Designing a minibinder against a VCBS repeat-containing protein

The surface the binder covers on this bacterial VCBS repeat-containing protein is a patch of strands and loops rich in phenylalanine. The binder, 89 residues long, meets it mainly with its first strand and first helix. All structures and outcomes here are computed predictions, not laboratory measurements.

Target sequence: MPNEVWTDVPFFGSKGTFFADVTGDGLADLIAVNSNGIIIRRSCESSFGPNEVWSSTAFYGEKSTFFADVNGDGKADAIAVNNNGILVRKAFNN

Starting binder sequence: QLLILLSFMVLDENGNWVRFNLPLRISRKSAQKIARIQSRFARRLLRSGASGSREDQKDFMRELAKLFREEGIELSPSAERELARYLEQ

Predicted complex (target, then binder):
């Protein structure tokens, strides 16, 4: 096999790392939630794609962050659990 | 395979949200199975208004531990101890 390159770059979000289908294609994507935004890697049939910006602004919960489809469109949305309530950021920033 | 640091919050026995950071070396198929477990947990939290019972948190962690064993996903010794300690609370 010519020119096999192995790069083990850890995928990590300081506010959380998750797997959820945020693209609606039926395959779970990688999600890294950081203090300044959210990065994803799309799942392809045989691999994960490059880093993509899913949110260019901060979104995470004071207590917890998680992902679930709240509006029934087949795409997981970001959910921030805070002291005084829950905030939802929908896929593709409605 | 991917090297990731799976990172999430769960409630402890005192009602405090605590963070787990689990270094995992996993396949894409294993990631799909983890996603299903995370999705079920997220839906339970949403139905409960995100105040989810301690038992829901433990069920989630049990499902993850079971999947790690079934898929041959190795945790570090310290991660194994932290997970076991959590489940015994």

Each variant is built on, and compared with, the best design so far, called the reference. Residues belong to the binder unless marked as the target's.

Q: What does A35G, in the first helix, do?

A: It is predicted to be neutral, so the reference stands. The alanine methyl rests on target F19, which glycine hardly reaches. Other binder residues surround that ring, which may make the methyl dispensable.

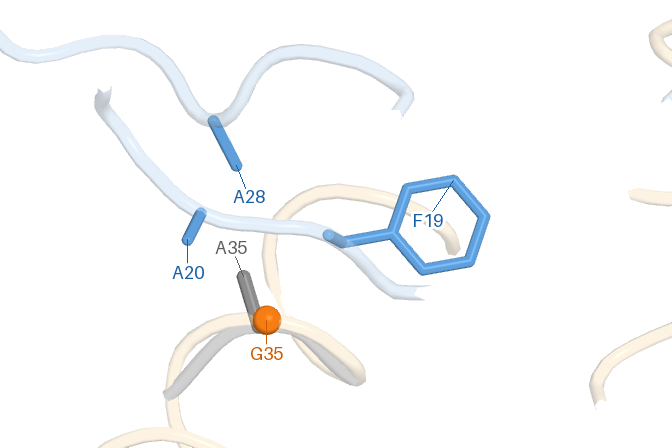
A35G near target F19, A20 and A28, with the old side chain in gray, the new in orange and target residues in blue. Each close-up shows one of several predicted models, with close polar atoms joined by dashes; the text goes by what most predictions agree on, which may be fewer bonds.

Q: How does L46K, late in the same helix, fare?

A: It underperforms in silico by a wide margin and is dropped. Leucine lies against target F66 and I79. Lysine instead contacts target V70 and hydrogen-bonds to its backbone, while M9 and R19 lose their contacts. A charged group probably suits this greasy patch poorly.

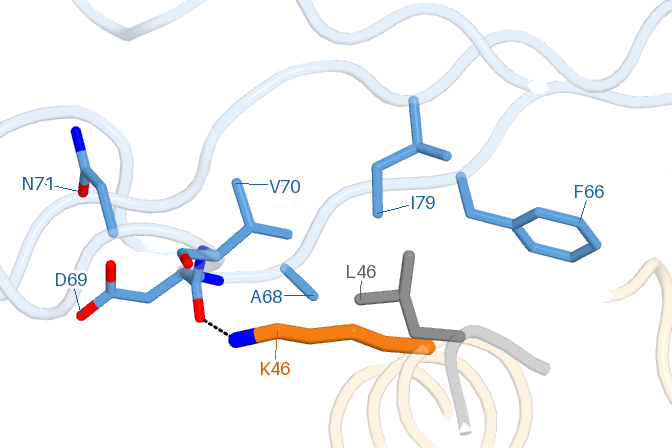
L46K with target F66, V70 and I79.

Q: What about L5I, in the first strand?

A: This variant outperforms the start in silico and becomes the reference. Isoleucine keeps leucine's hydrogen bonds to target F11 and T17 and its contact with target F12, and adds target P10. L2, L3 and L46 also gain contacts. Beta-branched residues favor strands, so isoleucine may steady the pairing with the target.

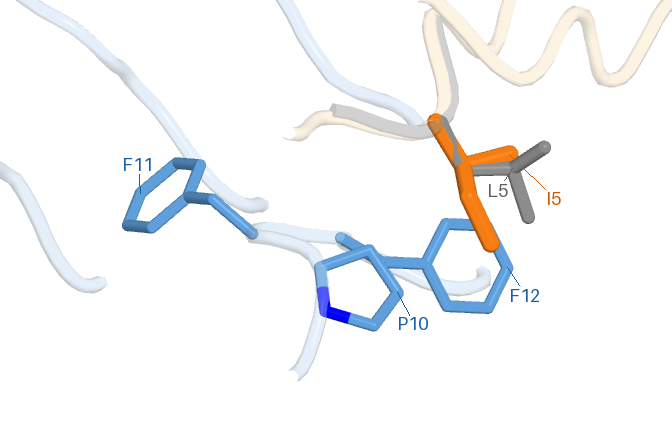
L5I with target P10, F11 and F12.

Q: What happens when L6F in the first strand joins L45R and L46Q in the first helix?

A: The combination is predicted to be strongly deleterious and is discarded. F6 adds target T17 to its contact with target F19, and R45 still meets target F66. Q46, however, only grazes the hydrophobic patch leucine occupied, and L2 and M9 lose contacts. A polar residue at 46 is a plausible cause, though the three substitutions cannot be separated.

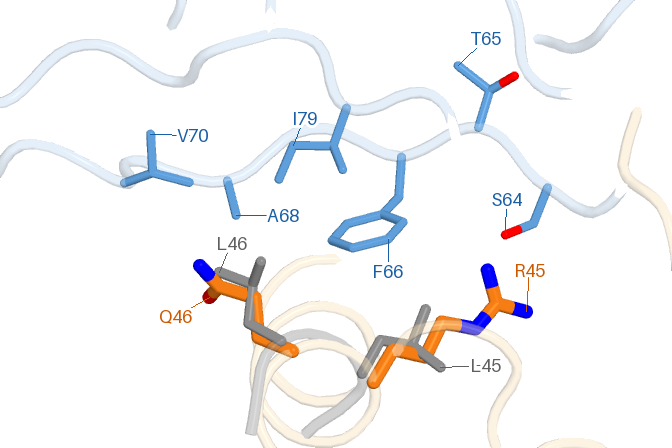
L46Q and L45R with target F66, A68, V70 and I79.

Q: How do W17F in the second strand and R28P and Q32R in the first helix do together?

A: They underperform in silico and are not kept. The smaller ring at 17 retains target K63 but loses target S64. P28 stays against the target's 45–48 loop without arginine's hydrogen bonds, and R32 gives up glutamine's bond to the backbone of target A28. Any of these losses could contribute.

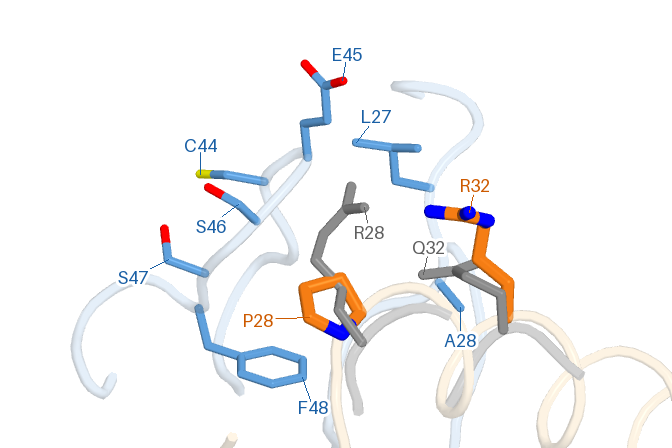
R28P and Q32R with target L27, A28 and the loop from C44 to F48.

Q: What follows from L6F with the helix substitutions Q38H and L45T?

A: The prediction is deleterious, and the reference is unchanged. F6 again touches target T17 and F19. H38 stays beside target F18 but lacks glutamine's hydrogen bond to the backbone of target F19. T45 keeps target F66, while L46 slips off target F66 and A68. No single cause stands out.

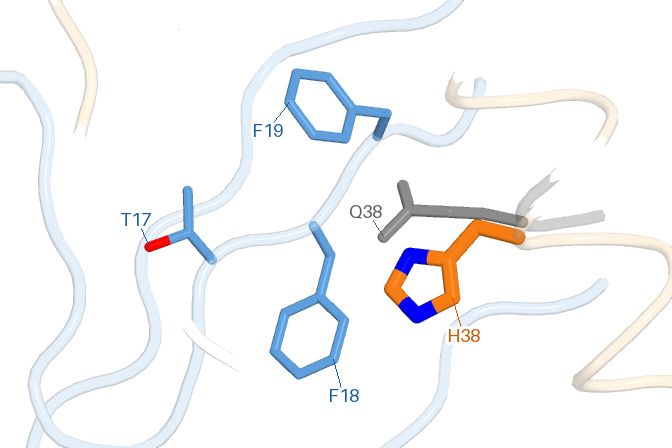
Q38H with target T17, F18 and F19.

Q: What does S39Q, midway along the first helix, do?

A: It comes out neutral in silico and is not adopted. Neither serine nor glutamine engages the target consistently, and neighboring Q38 loses its contact with target F18 at no evident cost.

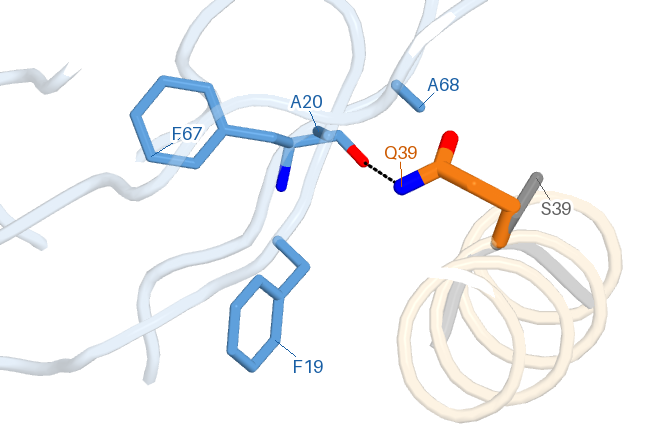
S39Q with target F19, A20, F67 and A68.

Q: And D59R, in the second helix?

A: The charge reversal is predicted to be neutral, leaving the reference in place. Both side chains lie away from the target, which likely explains the indifference.

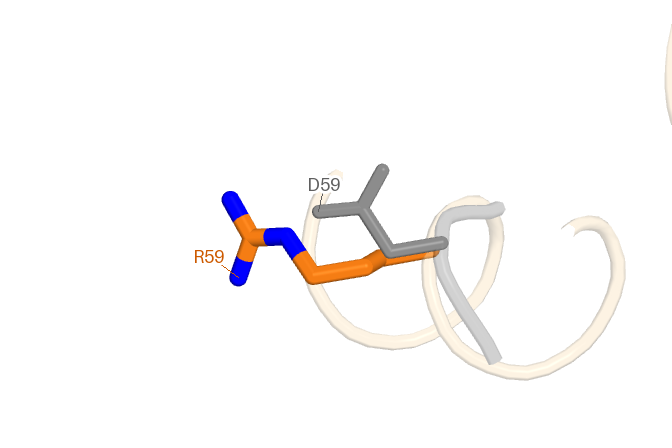
D59R, with no target residue close enough to draw.

Q: How does L45V, in the first helix, compare?

A: It performs on a par with the reference in silico and is not retained. The shorter valine still reaches target F66. F41 gains contact with that ring as L46 loses it, so neighboring side chains may share the job of covering it.

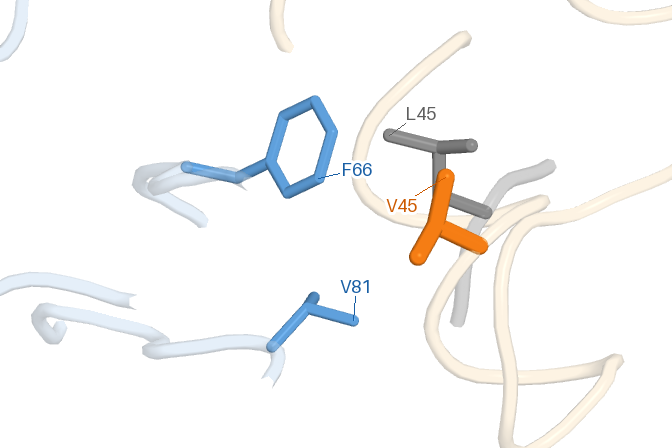
L45V with target F66 and V81.

Q: What comes of L2E and R19Q in the strands, with Q32N in the first helix?

A: The net effect is predicted to be neutral, and none is carried forward. E2 trades leucine's contacts with target F19 and L30 for a salt bridge to target R41. Q19 leaves target K15 and hydrogen-bonds to the backbone of target S14. N32 preserves the bond to the backbone of target A28. Gains and losses may cancel.

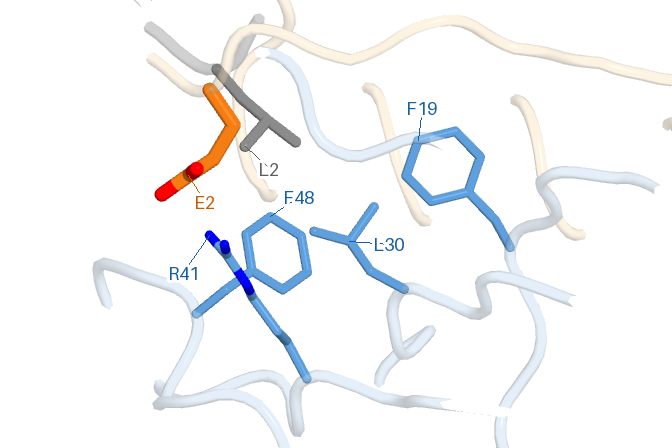
L2E with target F19, L30, R41 and F48.

Q: What does R28Q, early in the first helix, do?

A: Its predicted effect is neutral, so arginine stays. Glutamine keeps the hydrogen bond to the backbone of target C44 and still lies along target S46, S47 and F48. It loses the bonds to target S43 and E45, although Q32 picks up the former. Arginine's charge seems unnecessary here.

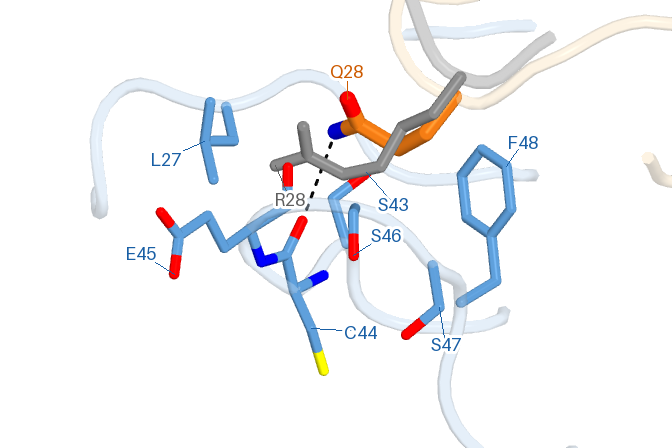
R28Q with target S43, C44, E45 and F48.

Q: How do the strand substitutions S7F, R25H and I26L fare?

A: They underperform severely in silico and are rejected. The binder can no longer be placed reliably, so the new contacts are unknown. In the reference, S7 sits against target F12 and G16 and pairs with the backbone of target T17, R25 forms a salt bridge with target D8, and I26 touches target F19. Phenylalanine may be too bulky for serine's niche, but that is not tested alone.

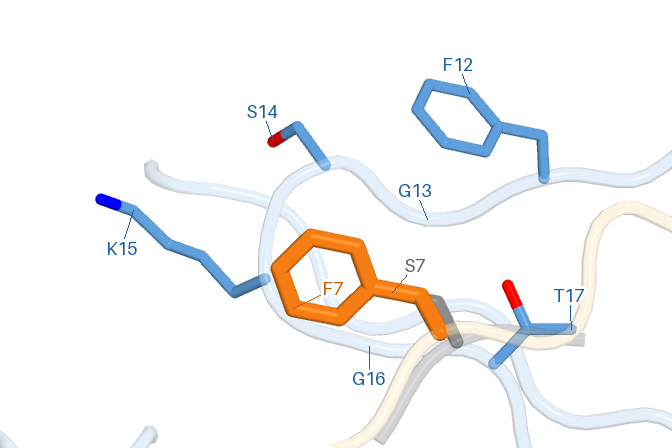
S7F with target F12 through T17.

Q: What about L6M, in the first strand?

A: Methionine is predicted to be neutral and is not taken up. Like leucine, it rests against target F19, as one might expect of a flexible hydrophobic side chain of similar size.

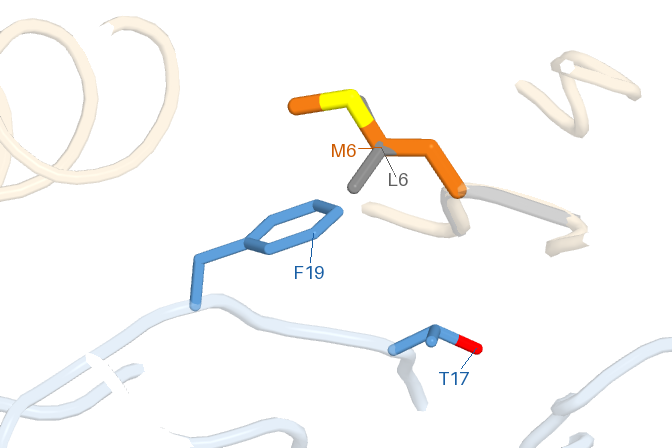
L6M with target T17 and F19.

Q: What happens with W17M and R25H in the second strand, plus A50I in a loop?

A: This variant underperforms the reference in silico and is set aside. M17 only brushes target K63, where tryptophan covers target K63 and S64, and H25 loses the salt bridge to target D8. I50 touches target V81 and I86, just as alanine does. The second strand's losses are a reasonable, unproven explanation.

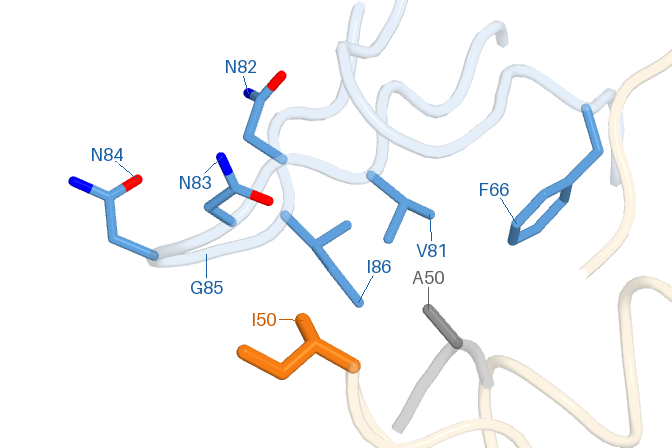
A50I with target F66, V81 and I86.

Q: How do L3F in the first strand, R28P in the first helix and A50G in the loop do?

A: Together they are predicted to be beneficial, and this variant becomes the reference. F3 keeps the backbone bond to target F11 and spreads over target D8, V9 and P10, of which V9 is new. P28 retains only target S46, G50 makes little contact, and A31 gains target F48. The aromatic ring may add useful packing, and proline may suit the start of a helix. Yet R28P also appears in an earlier variant that underperforms, and no substitution can take the credit alone.

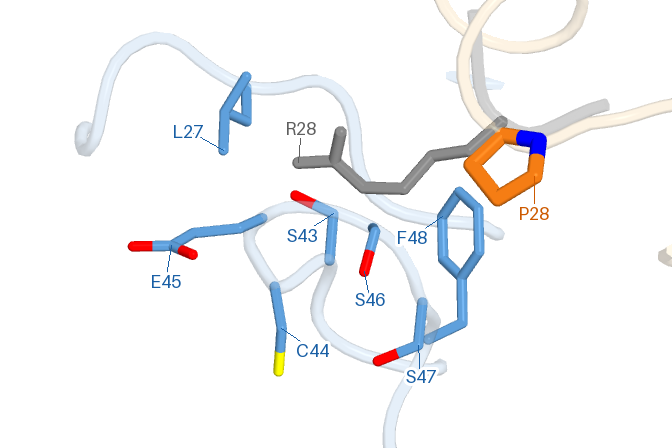
R28P with target L27 and the loop from S43 to F48.

Q: What do I34N, L45M and L46S, all in the first helix, do?

A: The trio is deleterious in silico and goes no further. N34 still touches target F19, though with a polar side chain, and M45 keeps target F66. Leucine at 46 rests on target V70, which serine scarcely reaches. Reduced hydrophobic cover at 34, 46 or both may be responsible.

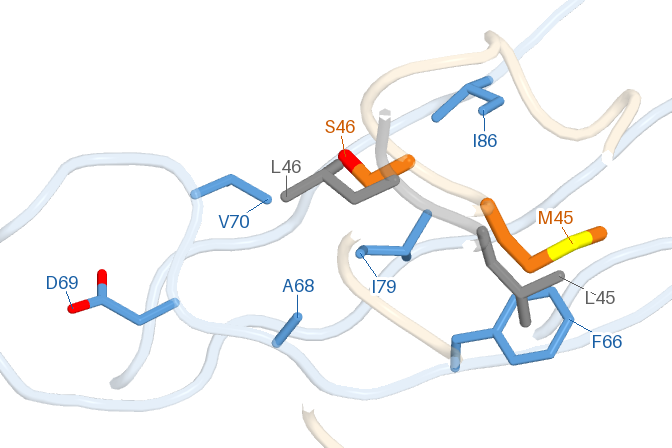
L46S and L45M with target F66, V70, I79 and I86.

Q: And Q32V, in the same helix?

A: Valine is predicted to be deleterious, so glutamine remains. Glutamine lies against target A28 and hydrogen-bonds to its backbone, whereas valine cannot make that bond and hardly reaches the residue. The lost bond is a likely reason, and valine is also a poor helix former.

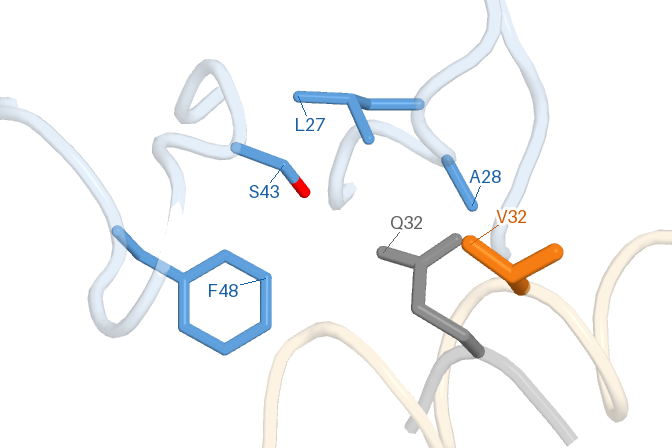
Q32V with target L27, A28, S43 and F48.

Q: What comes of F3M and I26V in the strands, with A31I in the first helix?

A: The variant matches the reference in silico and is not adopted. M3 loses target V9, V26 falls short of target F19, and R25 loses its salt bridge. The larger I31 adds target L30 to its contacts with target F19 and F48, which may compensate.

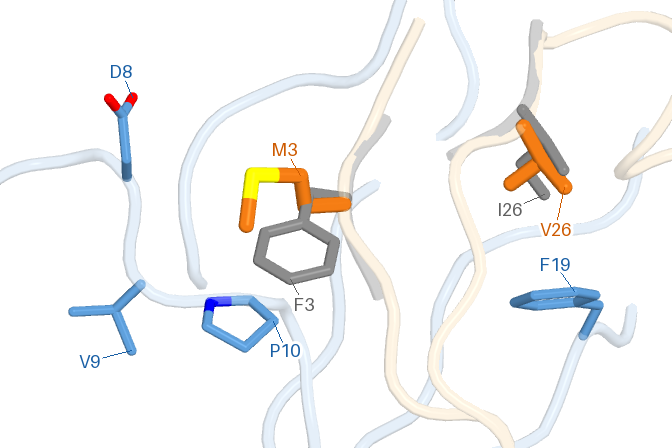
F3M and I26V with target D8, V9, P10 and F19.

The best design overall carries L5I, L3F, R28P and A50G. It far outperforms the start in silico, and its interface is predicted with confidence.

Final binder sequence: QLFIILSFMVLDENGNWVRFNLPLRISPKSAQKIARIQSRFARRLLRSGGSGSREDQKDFMRELAKLFREEGIELSPSAERELARYLEQ

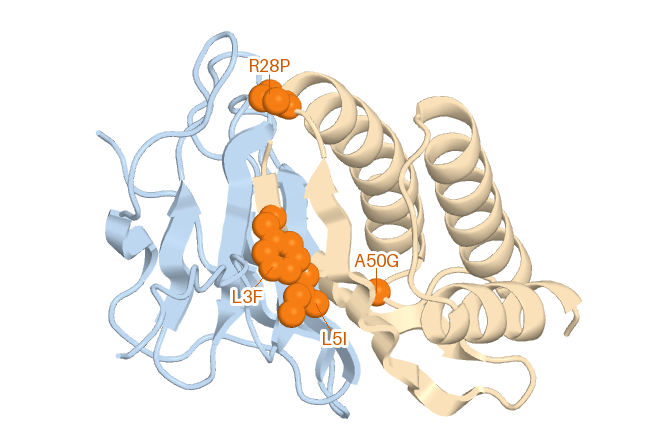
The final complex, with the target in pale blue, the binder in pale orange and the side chains that differ from the start as orange spheres.

The predictions favor a first strand that pairs with the backbone of target F11 and T17, with isoleucine at 5 and probably a large hydrophobic residue at 3 over target P10. Small serine at 7 appears worth keeping. Target F19 is the hub, ringed by mostly hydrophobic side chains at 2, 4, 6, 26, 31, 34 and 35. There is some latitude here, including methionine at 6 and glycine at 35.

In the helix, the predictions favor an amide at 32 that can bond to the backbone of target A28, leucine at 46 near target V70, and a hydrophobic residue such as leucine or valine at 45 against target F66. Position 28 need not be arginine, and the substitutions tried at 39 and 59 make little difference.

The clearest things to avoid are lysine at 46 and valine at 32. On weaker evidence from combined substitutions, the predictions also disfavor other polar residues at 46, phenylalanine at 6 or 7, and replacing W17, R25 or Q38.